The target is a CBS domain protein from Bacillota.

Target sequence: MIVKDVMSSHVATVNEQDTVSNAAEIMCRHDIGVLPVMKNGNKLVGMLTDRDIVLRCVADKRDQENCKVGEIMTSTTLSIDPNKSLAEALQMMSNHQVKRLAVTENGKLSGIVSLSDIARIRSGAETAKALCEISMP

Starting minibinder: SRFSERFRRRAREILRRFGVEDPPEALGLFRAMVRLYEGGAASAEEVLRILRSMGEVDFLIAAALFAAYLEDEEDQ

The predicted pose of the binder on its target:
């Protein structure tokens, strides 16, 4: 199983200069909890989560209309190719102690893969369980 | 290294029961998941859920190793 099989490929993004309020609106509109953060529209410079907004803006009592995404985001250019294995993704998350990776191909953002996405994979296990039950003598 | 001798003995028993001797992918995966757990990026429950849901033998071996690791940690 590879990263492409489990990644979130419908990717809304935000610019590092956008306000936290704008980012929250995008998250709400797309029903998502994570946004890749871009610089100049094309360079991945970080990741922003709904948890980051709560912990780094709201809890710090910052004004979300004036607080910029770049001020509270997790600054990283860490990414993985969509054709890498899930084991390779988990290894990379382990090495860097992160829960999420941007997925890039040919320098372009293709999606996001997370520990939560990997933990939700059940179709193979469900199929194997059903086949095992049928095959029992 | 950082794993106890009790765990290492238990791990060898697990590998023997799976019919493998030194499975690099399963061992690498086990170590990666231990690091995620110890670093706080994943809970023990999340690690086991990930490892047990893939339906692949290397993940099943890593799951068994991680469970043994947790048991050994509890005795500390």
């Amino acid at each position: 199983m590879i990263v492409k099989d489990v990644m979130s490929s419908h990717v809304a993004t935000v610019n590092e200069q956008d306000t936290v309020s704008n980012a929250a609106e995008i998250m709400c509109r797309h029903d998502i909890g994570v946004l890749p953060v871009m610089k100049n529209g094309n360079k991945l410079v970080g990741m922003l989560t709904d948890r980051d907004i709560v912990l780094r803006c709201v809890a710090d009592k910052r004004d979300q209309e004036n607080c910029k995404v770049g001020e509270i985001m997790t600054s990283t250019t860490l990414s993985i190719d969509p054709n890498k294995s899930l084991a390779e993704a988990l290894q990379m998350m382990s090495n860097h102690q992160v829960k999420r990776l941007a997925v890039t191909e040919n320098g372009k953002l293709s999606g996001i893969v997370s520990l939560s996405d990997i933990a939700r994979i059940r179709s193979g296990a469900e199929t194997a369980k059903a086949l095992c039950e049928i095959s029992m003598p | 290294s950082r794993f106890s001798e009790r765990f290492r003995r238990r791990a060898r028993e697990i590998l023997r029961r799976f019919g493998v001797e030194d499975p690099p992918e399963a061992l690498g995966l086990f170590r990666a998941m231990v690091r995620l757990y110890e670093g706080g990026a994943a809970s023990a429950e999340e690690v086991l859920r990930i490892l047990r849901s893939m339906g692949e033998v290397d993940f099943l071996i890593a799951a068994a190793l991680f469970a043994a690791y947790l048991e050994d940690e509890e005795d500390q």

All structures and changes in binding described here were computed, not measured in the lab.

The first mutant, I50R+M54Q, changed two residues on the binder's third helix. I50 had rested against target residues L90, L115, I118 and A119, and M54 against L86, I118 and I121. Predicted affinity after these mutations stood far below that of the starting sequence, which remained the working design. The mutant could not be placed reliably on the target, probably because charged and polar side chains are costly to bury in such a hydrophobic patch.

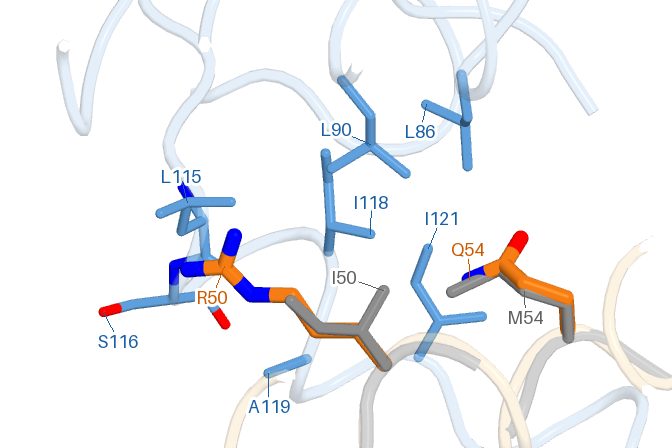
I50R+M54Q near target L86, L90, L115 and I118, with old side chains in gray, new ones in orange and target residues in blue. Dashes in these pictures mark polar contacts in a single prediction; the text counts only contacts that most of the models share.

R35K+L36S altered the second helix. R35 had hydrogen-bonded to the target's S94, N95 and Q97, while L36 lay against its M93 and S94. When this pair went into the binder, computed affinity fell sharply, and no clear binding arrangement emerged. Lysine may not reproduce arginine's spread of hydrogen bonds, and serine offers little of leucine's nonpolar surface, so either could have been responsible.

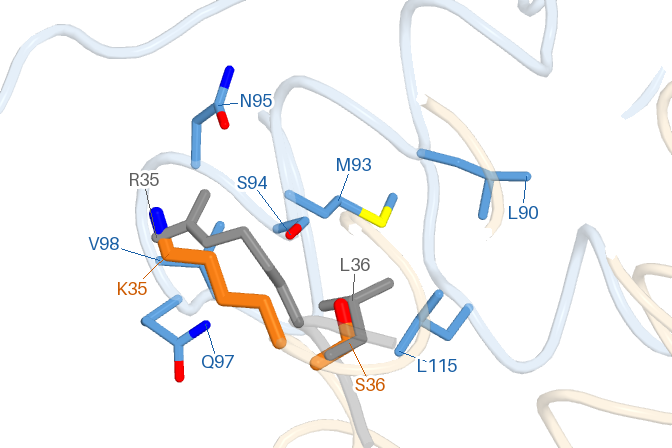
R35K+L36S beside target M93, S94, N95 and Q97.

R35L changed only the arginine that reached target S94, N95 and Q97. It made predicted binding much weaker, leaving the binder's position uncertain. Leucine suits a helix, but its side chain cannot form hydrogen bonds, which suggests that this site depends on a long, polar residue.

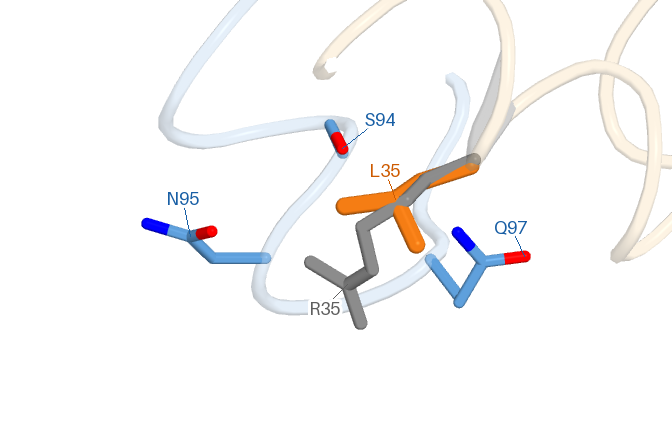
R35L with target S94, N95 and Q97.

G28V added a side chain to the second helix where glycine had only grazed target Q91. Modelled affinity ended up far below that of the working design, with no convincing complex. The slight original contact does not explain so large a loss, though a branched valine might crowd the approach to the target or disturb the binder's own packing.

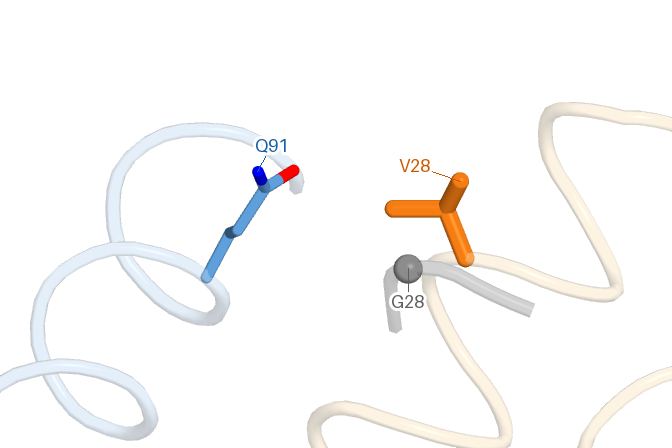
G28V next to target Q91.

L36W enlarged the leucine that sat against target M93 and S94. With tryptophan in the binder, expected affinity dropped steeply. There was no dependable structure to inspect, but the double ring was plausibly too big for the space that leucine filled.

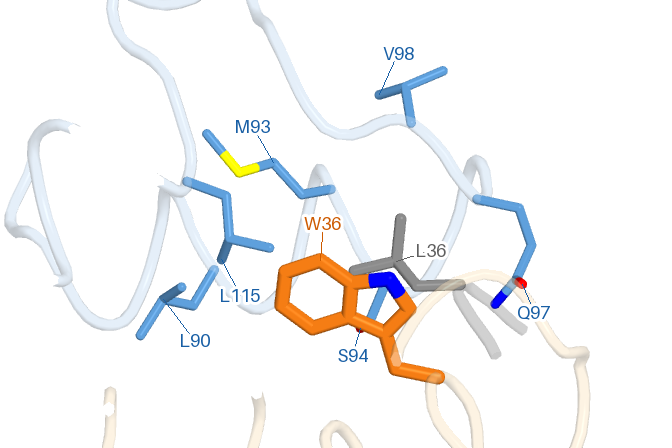
L36W among target L90, M93, S94 and L115.

A41H+A64S replaced two alanines. A41, in the loop between the second and third helices, had brushed target K99 and L115, while A64, on the fourth helix, had no lasting contact with the target. The pair made predicted binding stronger, and this mutant became the working design.

H41 hydrogen-bonded to target Q97, including its backbone, and leaned against Q97 and K99. The binder's L36 also gained contact with target L115. Since S64 still had no steady partner, histidine's longer reach and polar ring are the likelier explanation, although neither mutation was tested alone.

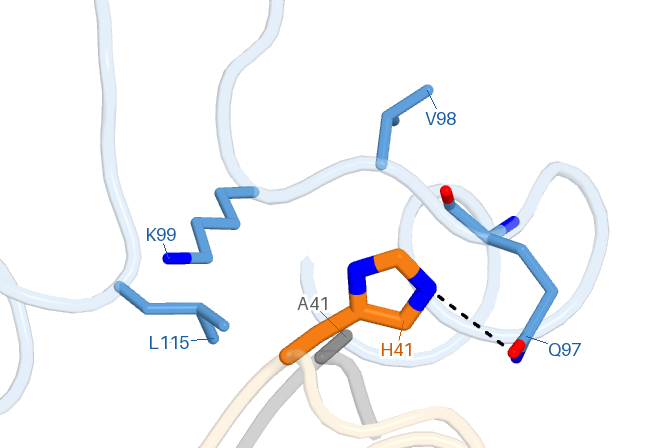
A41H with target Q97, V98, K99 and L115.

A32I+L36F put larger residues on neighboring turns of the second helix. A32 had touched target Q91 and made a backbone hydrogen bond to S94, while L36 met target M93, S94 and L115. Computed affinity afterward lay far below that of the new working design. No trustworthy placement was found, perhaps because the added bulk held the helix away from the target.

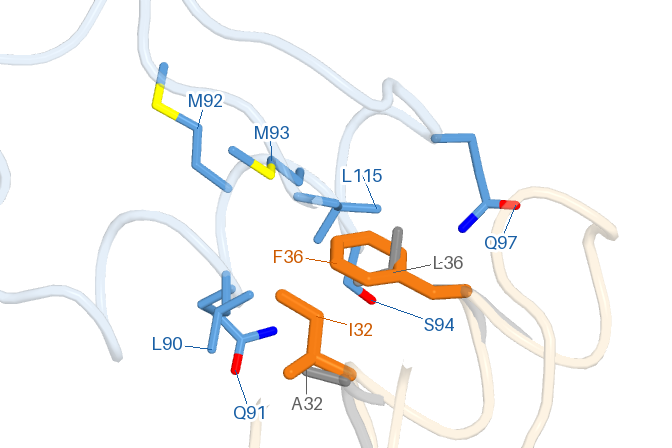
A32I+L36F facing target Q91, M93, S94 and L115.

A32G removed the methyl group from that same alanine beside target Q91 and S94. Once glycine was in the binder, predicted affinity fell a long way. G32 only skimmed target S94, and the binder's R35 lost a hydrogen bond to that residue too. Alanine probably supplies a small, close-fitting surface while keeping the helix steadier than flexible glycine can.

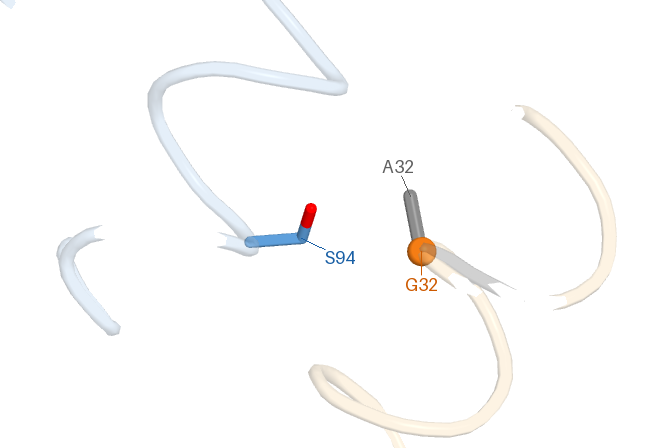
A32G beside target S94.

I50V+R52Q shortened the isoleucine lying against target L90, I118 and A119, and replaced an arginine that had no consistent target contact. Together they made modelled binding much weaker.

V50 kept the same partners, and Q52 lightly touched target A125 and A128. Elsewhere, the binder's R35, S53 and M54 gained contacts with target Q97, I118 and M1, respectively, while its H41, M54 and E56 lost theirs with target K99, I121 and M1. This reshuffling gives no clear cause, though valine may have filled the hydrophobic patch less completely.

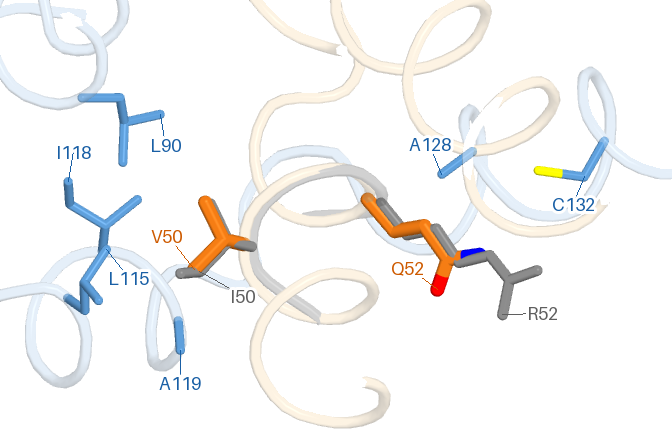
I50V+R52Q with target L90, I118, A119 and A128.

S53V+E56L made two polar positions hydrophobic. S53, on the third helix, had rested on target I121, and E56, in the following loop, had hydrogen-bonded to the backbone of target M1. Expected affinity for this mutant stood far below that of the working design, and its binding geometry was unresolved. Leucine cannot accept a side-chain hydrogen bond as glutamate does, but this result alone could not separate the two mutations.

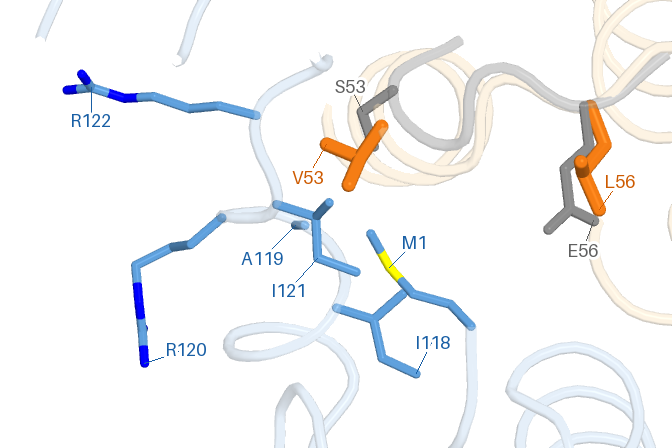
S53V+E56L near target M1, I118 and I121.

L36F+F59M changed the leucine contacting target M93, S94 and L115, along with a fourth-helix phenylalanine touching target A87. When both entered the binder, computed affinity plunged, and no credible complex remained. A rigid ring may have fitted poorly at binder position 36, while flexible methionine may have been a poor substitute for the flat face of F59.

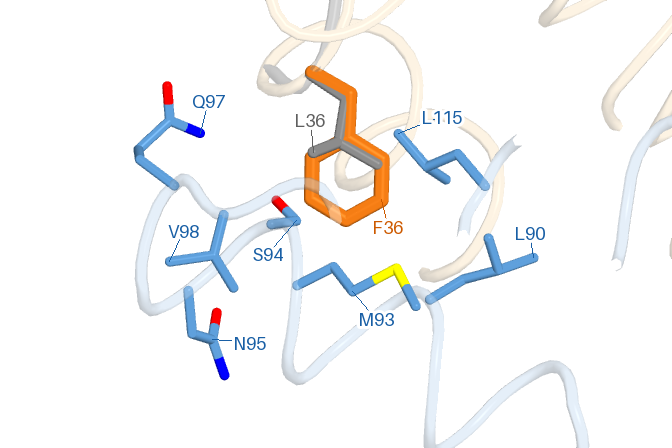
L36F among target M93, S94 and L115.

S53V next appeared alone, replacing the serine beside target I121. It made predicted binding stronger and joined A41H+A64S in the working design.

V53 lay against target I121 and S123, and the binder's R49 gained a hydrogen bond to the backbone of target I121 and a salt bridge with E126. Valine's nonpolar surface probably suited the neighboring isoleucine better than serine's hydroxyl did. The gain came even though binder residues H41, M54 and E56 lost their respective contacts with target K99, I121 and M1. This points to E56L as the trouble in S53V+E56L, though apparently for some reason beyond the missing hydrogen bond.

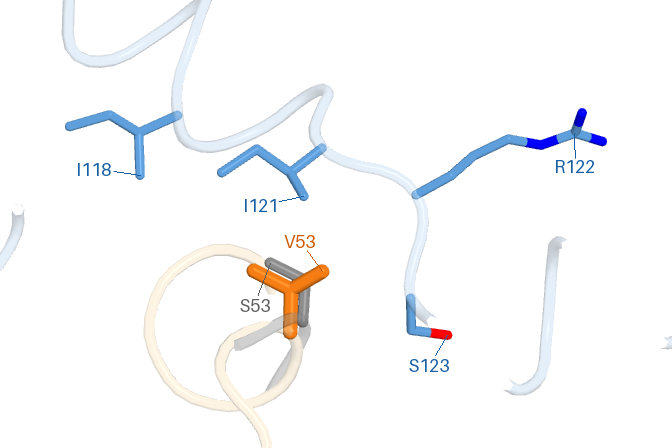
S53V with target I118, I121, R122 and S123.

L36D+R49S replaced the leucine against target M93, S94 and L115, and the arginine that now engaged target A119, I121 and E126. Modelled affinity after the swap was far below that of the working design, with no reliable fit to the target. Both mutations could have hurt, since aspartate brings a charge into largely nonpolar surroundings and serine cannot form the salt bridge.

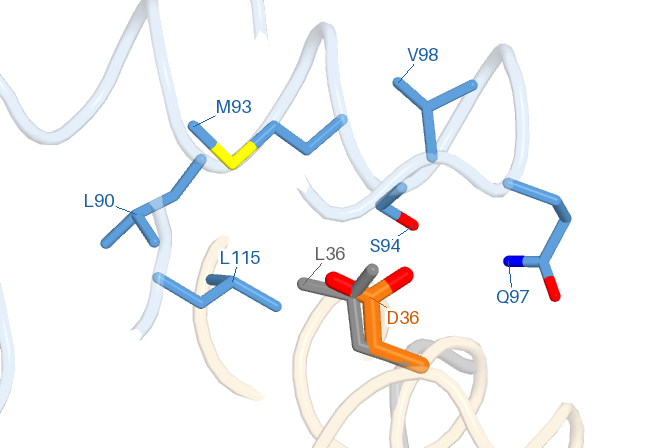
L36D beside target M93, S94 and L115.

L36H+I50L altered the same leucine, still beside target M93, S94 and L115, and the isoleucine seated among target L90, L115, I118 and A119. With these in the binder, predicted affinity fell heavily, and the new contacts could not be established. Histidine may have been too polar for its site. Leucine matches isoleucine in size but branches differently, which could also have spoiled the fit.

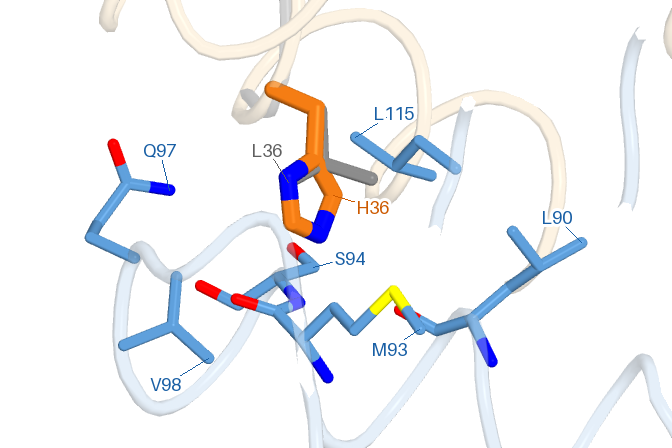
L36H near target L90, M93, S94 and L115.

M54V+A63H replaced a methionine that by now touched only target L86, and a fourth-helix alanine with no persistent target contact. The pair made computed binding stronger, and both were carried into the working design.

V54 stayed against target L86, while H63 found no regular partner. The binder's L29 and F59 gained contact with target L90 and L86, respectively, and its E56 recovered the hydrogen bond to target M1. Meanwhile, binder L36 lost target L115, and V53 lost target S123. A compact valine may have let its neighbors settle more favorably, but an indirect effect of H63 cannot be excluded.

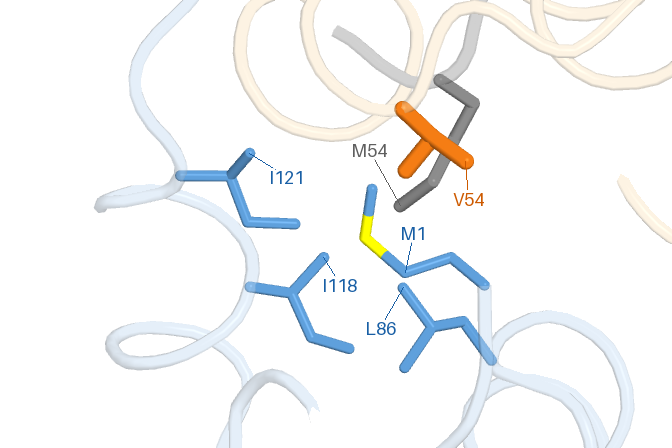
M54V with target M1, L86, I118 and I121.

L36A+F59I trimmed two hydrophobic side chains. L36 had pressed against target M93 and S94, and F59 had covered target L86, A87 and L90. Expected affinity afterward sat far below that of the working design. The binder had no well-defined position, plausibly because the smaller residues left gaps in the interface.

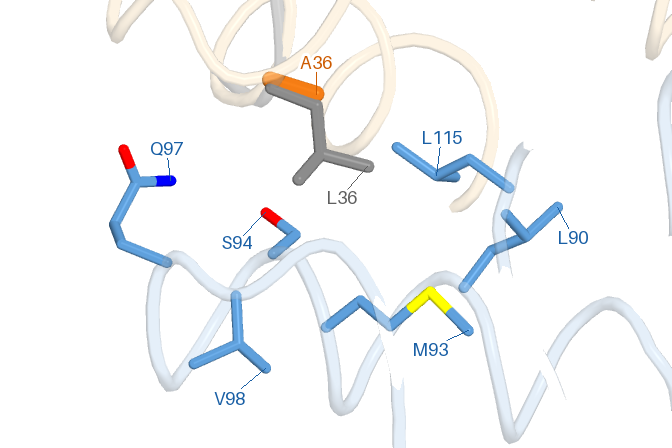
L36A facing target L90, M93 and S94.

The best design overall therefore carried A41H+S53V+M54V+A63H+A64S. It was predicted to bind far better than the starting sequence, with a confidently modelled interface.

Final minibinder: SRFSERFRRRAREILRRFGVEDPPEALGLFRAMVRLYEGGHASAEEVLRILRVVGEVDFLIAHSLFAAYLEDEEDQ

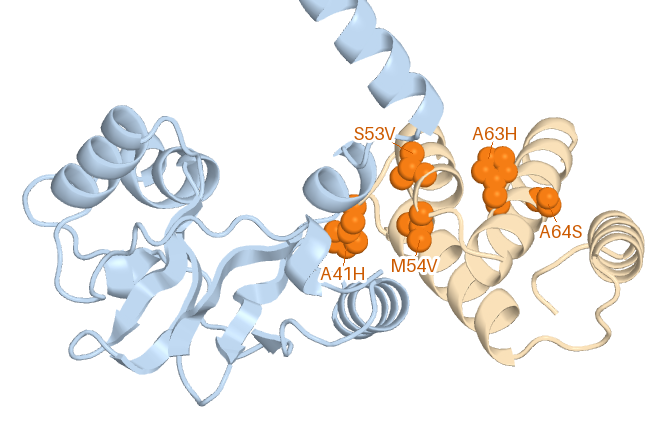
The whole final complex, with the target in pale blue, the binder in pale orange and side chains that differ from the start as orange spheres.

Against this target, the predictions favor closely fitted hydrophobic side chains over its L86, L90, L115, I118, A119 and I121. On the binder, that means isoleucine at 50, compact valines at 53 and 54, and support from L29, M33 and the ring of F59. Along the target's Q91 to S94, they favor keeping the binder's glycine at 28, alanine at 32 and leucine at 36. Every mutant that replaced that leucine fared much worse, although only tryptophan was tested alone.

Around this core, the predictions favor polar side chains with enough reach: binder R35 toward target S94, H41 toward target Q97, and R49 toward target E126 and the backbone of A119 and I121, with glutamate retained at binder position 56. They argue against putting charge into the hydrophobic patch, adding bulk where the second helix approaches the target, trimming A32, or exchanging the binder's R35 or E56 for leucine.